# Substitutions in a nanobody designed against an HTH merR-type protein

The target is an HTH merR-type domain-containing protein from an Actinomycetota bacterium.

Target sequence: MTSDDRLDPIDRALAELVSRPADATELLTLEQLAERTGVSIVLLEAIEREGFLAPVGQGADRRYTSADVATVEAGLALLDAGLPLGELLDLARRFDEAARGVADRAVDLFVRFVRDPVHGTAASREEATARLVAAFEEMLPAAGTVVAHHFRRLLLDRARARVEDTSP

Starting nanobody, numbered sequentially along the chain: QVQLQESGGGLVQAGGSLRLSCAASGTSVSDYIVGWYRQAPGKERELVAGIFGDGSTLYADSVKSRFTISRDNAKNTVYLQMNSLKPEDTAVYYCAAAPARSVGNEYWGQGTQVTVSS

Computed backbone of the complex, before any changes:
């Protein structure tokens, strides 16, 4: 018996939603991802080891998504701008560690203020599921947008502070 | 022509150490990402350690603190020092080398057997 068998039907539907690839317009093998991005398999496996690729499936059925392509392409842009690969991977590892607590808190807020009220107020199980799926599909991109814009602002602020501290 | 030759495998008792070598010819190893992979019977090949052109390294969690990857540019060789070996480390070990940006230019050694007895 898996943990999914112990969830009520509404939570099971949400668990299935979060298990699906968020951006599934492409399903690529590792070799196809390498060809698509021009990045060697050795480097792609290193990036995956650091947690920055999120393939679906297992073993020979493992596939990479359009989100993985976007991540690799963004990393290439940073390498092209002059960041050494080891420093980029270290920065990514540090970002992942810092972001985990915030992500846990965000999920807690979703459960407390979206999932629980929907569970308590929906007229039917089908209505509750539909409302949760719709809310999740709206809120996930919104959270990503807020984080991306805020982090960009922080980077600019820190860069400005660094320039103002450097006296000619 | 780029060629990679592994050496240093063998039979060792649990708790022991081995040092694998990956000697490269036809290119400078410092221009490549070099990875040590292993494949046990019935298992998928896995990356266990990598070293990049800038000297930075990475390790699989299962071997972290026990394995050390290093590079000697004068000998054009990458090493994998394996300490505190366990029976589950038994596998064929391969080195692979590729530039960061390349498709189809991955080079692989023939592999060297490591067997850890209890």
């Amino acid at each position: 018996m898996t943990s999914d068998d112990r969830l009520d039907p509404i939570d099971r539907a949400l668990a299935e939603l979060v298990s699906r690839p968020a951006d599934a317009t492409e399903l690529l093998t590792l070799e196809q991802l390498a060809e698509r991005t021009g990045v060697s398999i050795v480097l792609l496996e290193a990036i995956e080891r650091e947690g920055f690729l999120a393939p679906v499936g297992q073993g020979a059925d493992r596939r990479y998504t359009s989100a993985d392509v976007a991540t690799v392409e963004a990393g290439l842009a940073l390498l092209d701008a002059g960041l050494p690969l080891g420093e980029l991977l270290d920065l990514a590892r540090r970002f992942d560690e810092a972001a985990r607590g915030v992500a846990d808190r965000a999920v807690d807020l979703f459960v407390r203020f979206v999932r629980d009220p929907v569970h308590g107020t929906a007229a039917s199980r089908e209505e509750a599921t539909a409302r949760l799926v719709a809310a999740f599909e709206e809120m996930l991109p919104a959270a990503g947008t807020v984080v991306a814009h805020h982090f960009r602002r922080l980077l600019l602020d820190r860069a400005r502070a660094r320039v103002e501290d450097t006296s000619p | 022509q780029v060629q990679l030759q592994e050496s240093g495998g063998g039979l060792v008792q649990a708790g022991g150490s081995l040092r694998l070598s990956c000697a490269a010819s036809g290119t400078s190893v410092s221009d490549y990402i070099v990875g040590w992979y292993r494949q046990a019977p019935g298992k998928e090949r896995e990356l266990v350690a990598g070293i990049f052109g800038d000297g930075s390294t990475l390790y699989a969690d299962s071997v972290k603190s026990r394995f050390t990857i290093s590079r000697d540019n004068a000998k054009n060789t990458v090493y994998l020092q394996m300490n505190s070996l366990k029976p589950e480390d038994t596998a064929v070990y391969y080195c692979a080398a590729a530039p960061a940006r390349s498709v189809g230019n991955e080079y692989w050694g023939q592999g060297t057997q490591v067997t850890v007895s209890s």

All structures, and all judgments of whether a substitution helps, harms or preserves binding, are computed rather than measured.

1. The first mutant carries S56→F in CDR2, where the serine only grazes target G86. The substitution appears to improve predicted binding, and the mutant becomes the current lead. F56 lies against target G86, L89, D90 and R93, while nanobody F52 gains target L43 and nanobody A60 loses target R49. The large ring probably helps by covering a helical surface that serine is too short to reach.

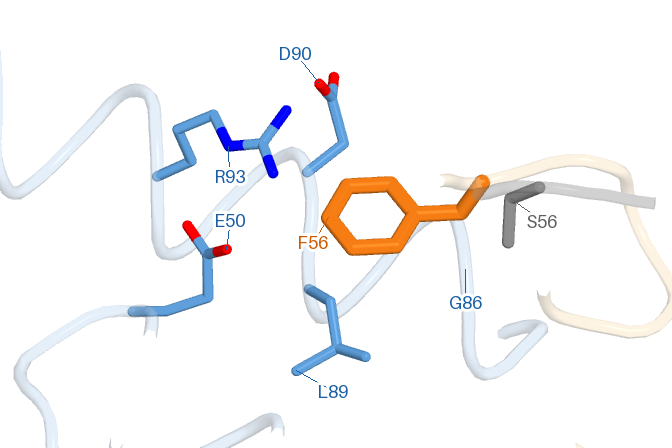
S56→F near target E50, G86, L89, D90 and R93, with the old side chain gray, the new one orange and target residues blue. Each close-up shows one of several predicted models, with close polar atoms joined by dashes; the discussion ignores those that don't recur across predictions.

2. S102→A alters a CDR3 residue whose backbone hydrogen-bonds to that of target G38. With it in place, predicted binding stays level, and the substitution is not kept. A102 only brushes target G38 and S40, so neither the hydroxyl nor that backbone bond seems essential.

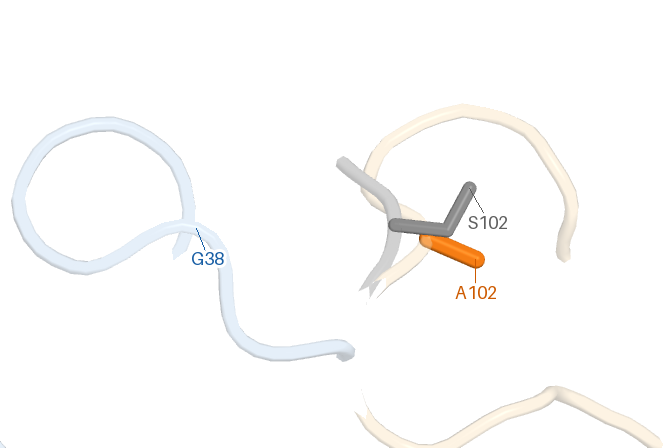
S102→A beside target G38.

3. This mutant combines F56→N, R101→Q and E106→V. F56 covers target G86, L89, D90 and R93; in CDR3, R101 touches target L76 and forms a salt bridge with D80, and E106 rests on target I41 and hydrogen-bonds to its backbone. The variant shows greatly reduced predicted binding and is dropped. No reliable pose emerges. Losing an aromatic surface and charged partners together could account for this, but the effects cannot be separated.

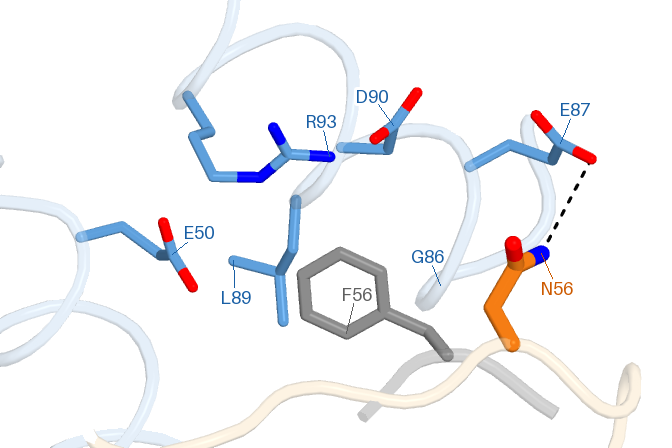
F56→N near target G86, L89, D90 and R93.

4. P99→R replaces a CDR3 proline whose backbone hydrogen-bonds to target S40. It appears to improve predicted binding and joins the current lead. R99 keeps that bond and adds no steady side-chain contact; nanobody V103 gains target A34, and nanobody S102 loses its bond to target G38. Removing proline may let the loop settle differently, but the contacts do not clearly explain the gain.

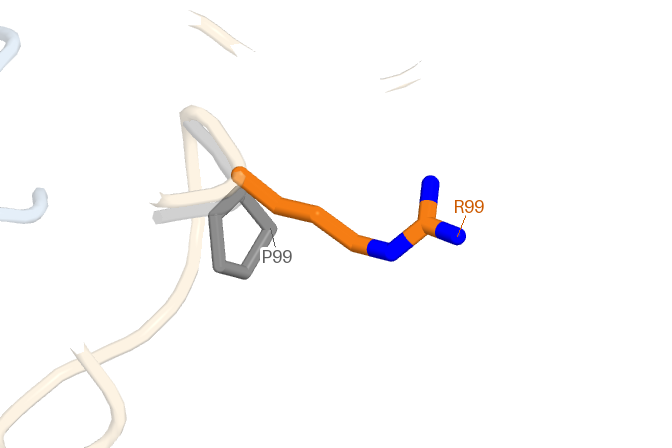
P99→R, with no target residue near enough to be drawn.

5. F52→L and L58→Y in CDR2 are made together with S102→D. F52 touches target L43, A46, L85 and L89, L58 touches target A46 and R49, and the S102 backbone bonds to target S40. With these in place, predicted binding rises, and all three enter the current lead. L52 retains target L85 and L89, Y58 keeps the leucine's partners, and D102 makes only glancing contact. Elsewhere, nanobody F56 gains target E50 and V103 gains target V39, while nanobody I33 and L47 lose target L85 and E45, respectively. CDR2 may fit better against the helices, though no single substitution can be credited.

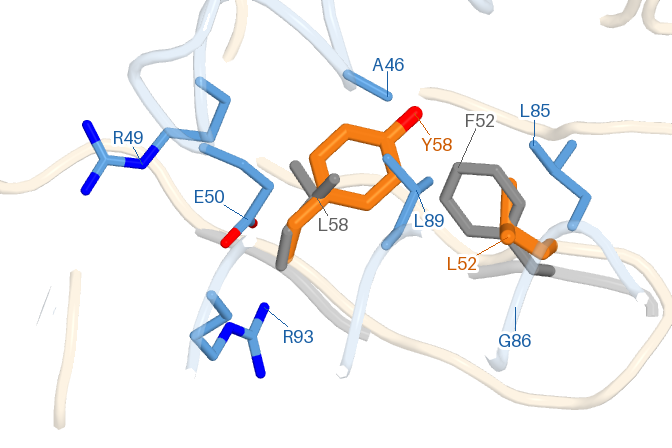
L58→Y and F52→L near target A46, R49, L85 and L89.

6. D102→A removes a carboxylate that lies at the fringe of target G38 and S40. The variant shows unchanged predicted binding and is not adopted. Alanine makes the same faint contacts, suggesting that the charge contributes little.

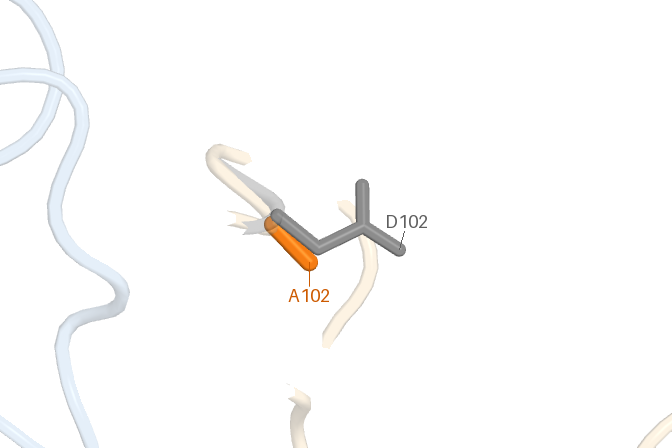
D102→A, with no target residue within drawing range.

7. L52→M replaces the leucine that sits against target L85 and L89. It appears to have no effect on predicted binding, so leucine stays. M52 touches the same residues, and nanobody I33 regains target L85. A flexible nonpolar side chain of similar size evidently serves this hydrophobic patch equally well.

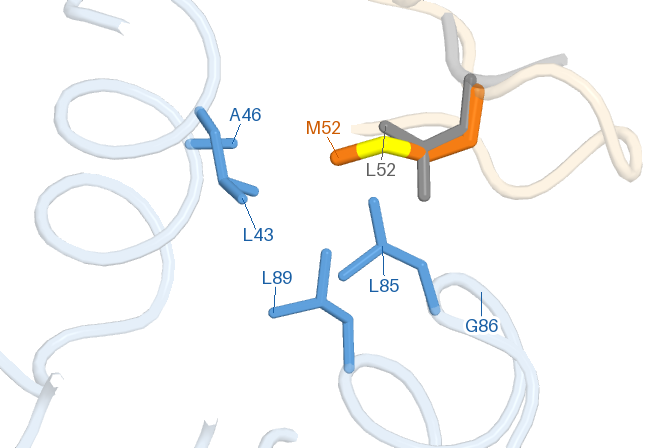
L52→M near target L43, A46, L85 and L89.

8. L52→H changes the same contact with target L85 and L89. With histidine in place, predicted binding falls sharply, and the mutant is discarded. H52 holds only target L85; nanobody L47 shifts from target R49 to E45, and nanobody E106 loses target I41. The polar ring probably gives up water without finding a hydrogen-bond partner among the leucines. Size is a less likely cause, since the larger phenylalanine occupied this position in earlier leads.

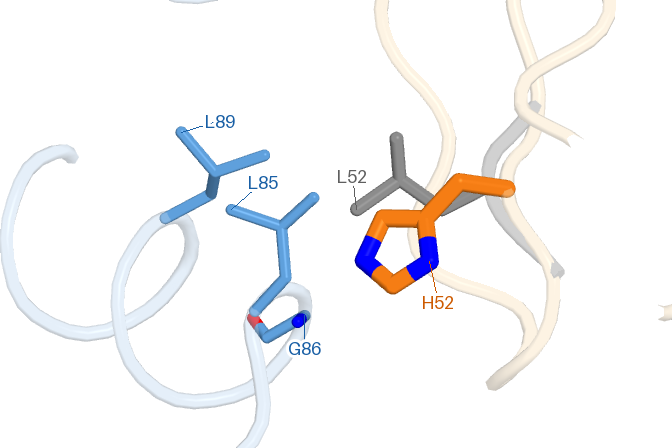
L52→H beside target L85, G86 and L89.

9. F56→R replaces the ring that spans target E50, G86, L89, D90 and R93. The variant shows much weaker predicted binding and is rejected. R56 touches target G86 and forms a salt bridge with E87, but leaves the rest of the patch. Nanobody D54 loses its bond to target G86, L52 loses target L85 and L47 loses target R49, although I33 regains target L85. An exposed ion pair apparently cannot make up for the lost aromatic packing.

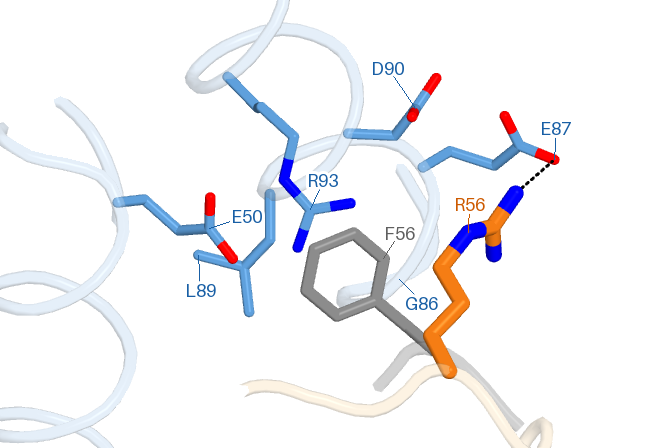
F56→R near target G86, E87, L89, D90 and R93.

10. A100→I enlarges a CDR3 residue that pairs backbone to backbone with target S40. It appears to leave predicted binding unchanged and is not carried forward. I100 keeps the bond and reaches target L43 and L85, and nanobody R101 gains a hydrogen bond to the target G38 backbone. There is evidently room for a larger side chain, but the contacts do not explain why filling it brings no benefit.

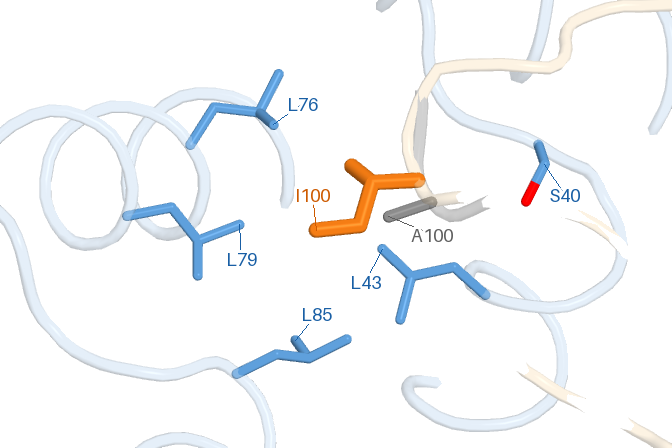
A100→I near target S40, L43 and L85.

11. D102→S restores the starting residue in place of the aspartate that skims target G38 and S40. With serine back, predicted binding stays level, and the current lead keeps D102. S102 lightly touches target G38, V39 and S40, while nanobody V103 loses target V39. The reversion suggests that the gain in mutant 5 comes from position 52, position 58 or both.

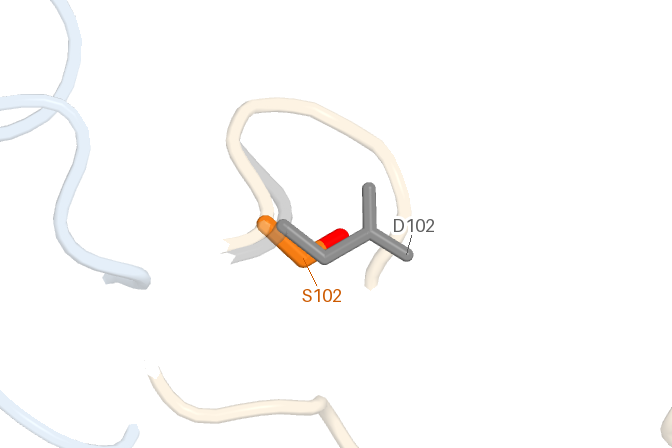
D102→S, with no target residue close enough to appear.

12. This mutant combines G53→N and T57→I in CDR2 with A100→I. G53 has no lasting target contact, while the backbones of T57 and A100 bond to target R93 and S40, respectively. The variant shows unchanged predicted binding and is set aside. N53 finds no steady partner, both backbone bonds persist, and I100 touches target L43, L79 and L85. The tolerance is consistent with bonds that need no particular side chain.

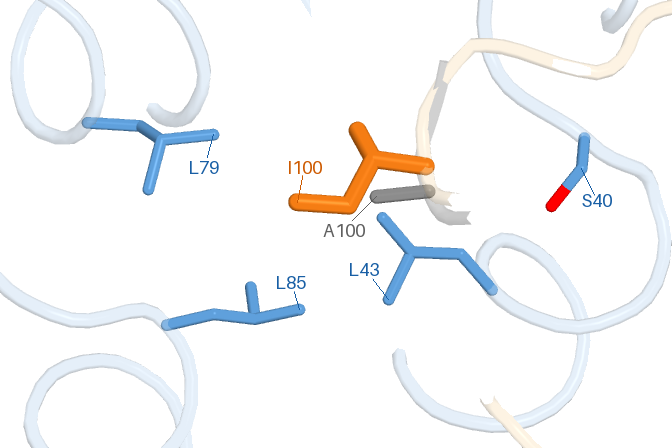
A100→I near target S40, L43, L79 and L85.

13. F56→S returns the starting serine to the position that covers target E50, G86, L89, D90 and R93. It appears to impair predicted binding, and phenylalanine is retained. S56 scarcely reaches target G86, and nanobody D54 loses its hydrogen bond to that residue's backbone. The result mirrors mutant 1 and suggests that the ring both buries surface and steadies the neighboring part of CDR2.

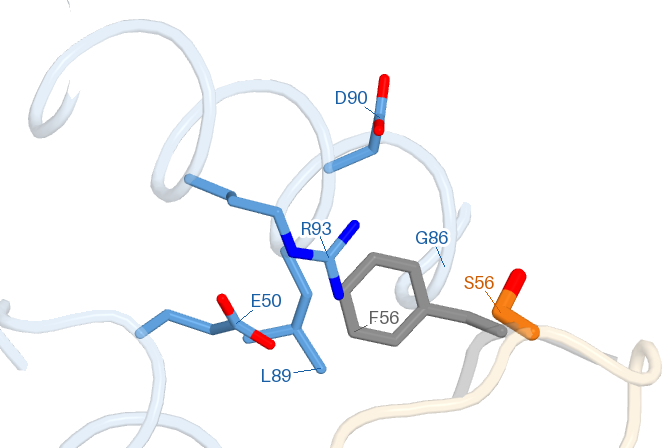
F56→S near target E50, G86, L89, D90 and R93.

14. Y58→R replaces the tyrosine lying against target A46 and R49. With arginine in place, predicted binding falls steeply, and the mutant is dropped. The model gives no dependable pose, so new contacts cannot be assigned. A positive charge beside target R49 is plausibly repelled, whereas uncharged leucine and tyrosine can both rest there.

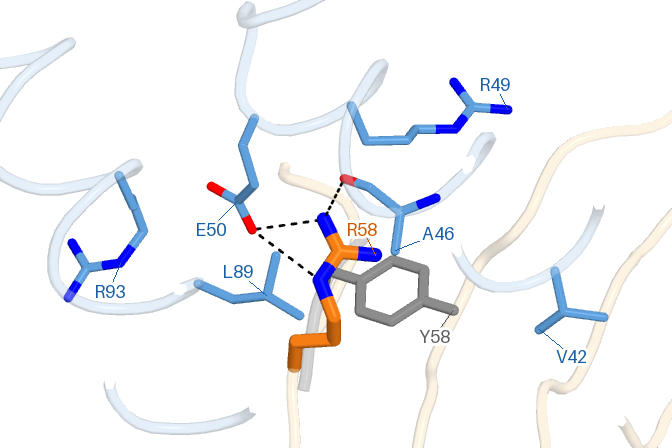
Y58→R near target A46, R49, E50 and R93.

15. R101→Y replaces the arginine that touches target L76 and pairs with target D80. The variant shows unchanged predicted binding, and R101 stays. Y101 gives up the salt bridge but contacts target L76 and L79. Added nonpolar contact may offset the lost ion pair.

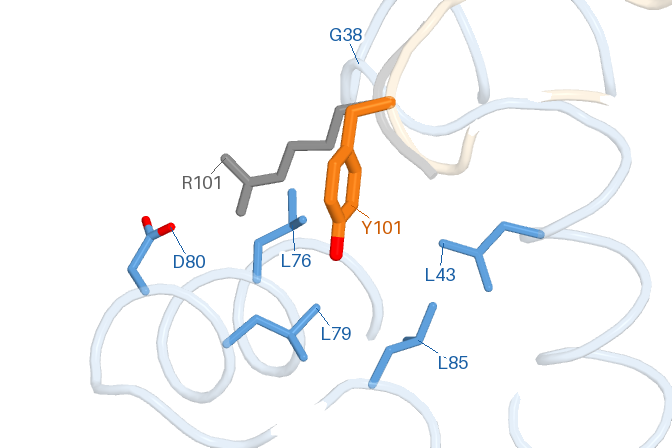
R101→Y near target L76, L79 and D80.

16. L52→P, Y59→F and V103→I are introduced together. L52 touches target L85 and L89, the backbone of Y59 in CDR2 bonds to target R49, and V103 in CDR3 lies on target A34, E35, G38 and V39. The combination appears to impair predicted binding severely and is not kept. P52 and F59 preserve their predecessors' contacts and nanobody I33 regains target L85, but I103 retains only target G38. Proline may strain CDR2, or isoleucine may fit poorly where valine sat; this mutant cannot distinguish the two.

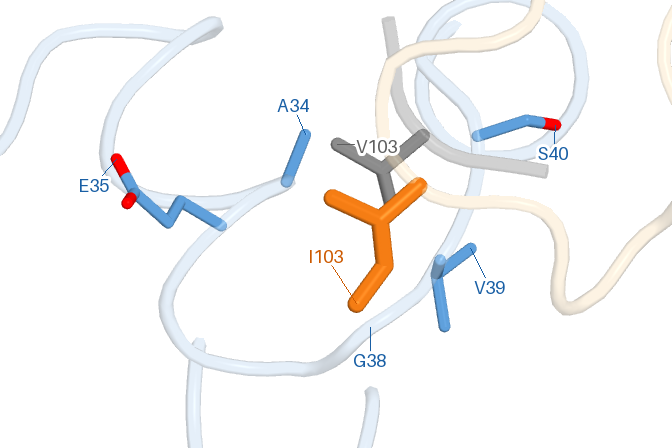
V103→I near target A34, E35, G38 and V39.

17. Y59→I changes the residue whose backbone bonds to target R49. With isoleucine in place, predicted binding stays level, and tyrosine is retained. The bond persists, as it does with phenylalanine, so this position seems to act mainly through its backbone.

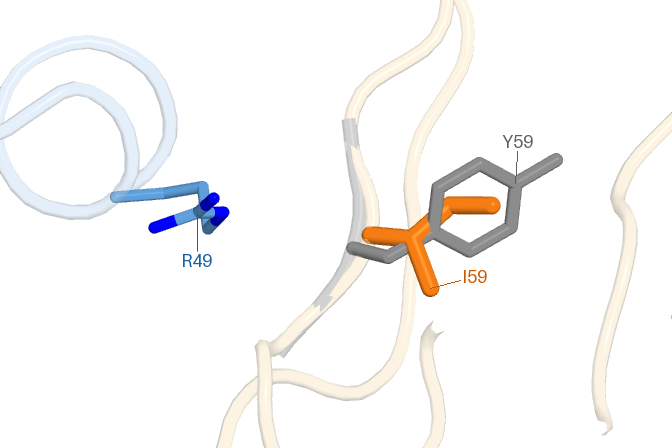
Y59→I beside target R49.

The best design overall is mutant 5, which carries F52→L, S56→F, L58→Y, P99→R and S102→D. Its modelled interface is confident, and it is predicted to bind far better than the starting nanobody.

Final sequence: QVQLQESGGGLVQAGGSLRLSCAASGTSVSDYIVGWYRQAPGKERELVAGILGDGFTYYADSVKSRFTISRDNAKNTVYLQMNSLKPEDTAVYYCAAARARDVGNEYWGQGTQVTVSS

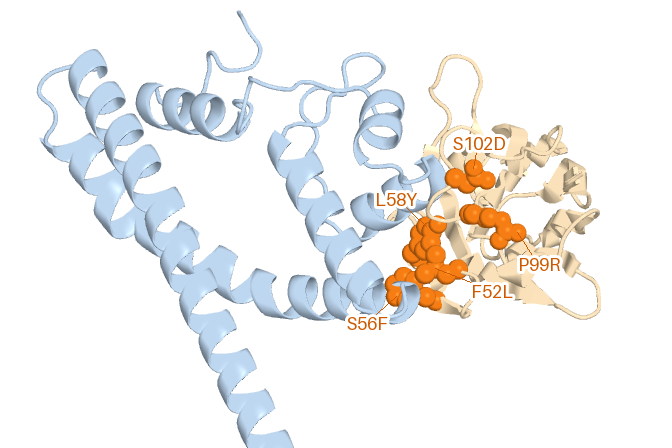
The final complex, with the target pale blue, the nanobody pale orange and side chains that differ from the start as orange spheres.

The predictions favor a binder whose CDR2 lays uncharged, largely nonpolar side chains against the target's helices. They favor phenylalanine at nanobody position 56, over target G86, L89, D90 and R93; leucine or methionine at 52, against target L85 and L89; and an uncharged residue such as tyrosine at 58, against target A46 and R49. In CDR3, they prefer arginine to proline at 99 and accept arginine or tyrosine at 101, beside target L76. Nanobody positions 57, 59 and 100 bond through their backbones and tolerate other side chains, and 102 accepts serine, alanine or aspartate alike.

The final model also places nanobody I33 on target V42 and L43, Y37 on target E45, and D61 in a salt bridge with target R49, though these positions were never varied. The predictions argue against histidine at nanobody position 52, serine or arginine at 56, and arginine at 58. Proline at 52, asparagine at 56, isoleucine at 103 and valine at 106 also warrant caution, although each fared poorly only alongside other substitutions.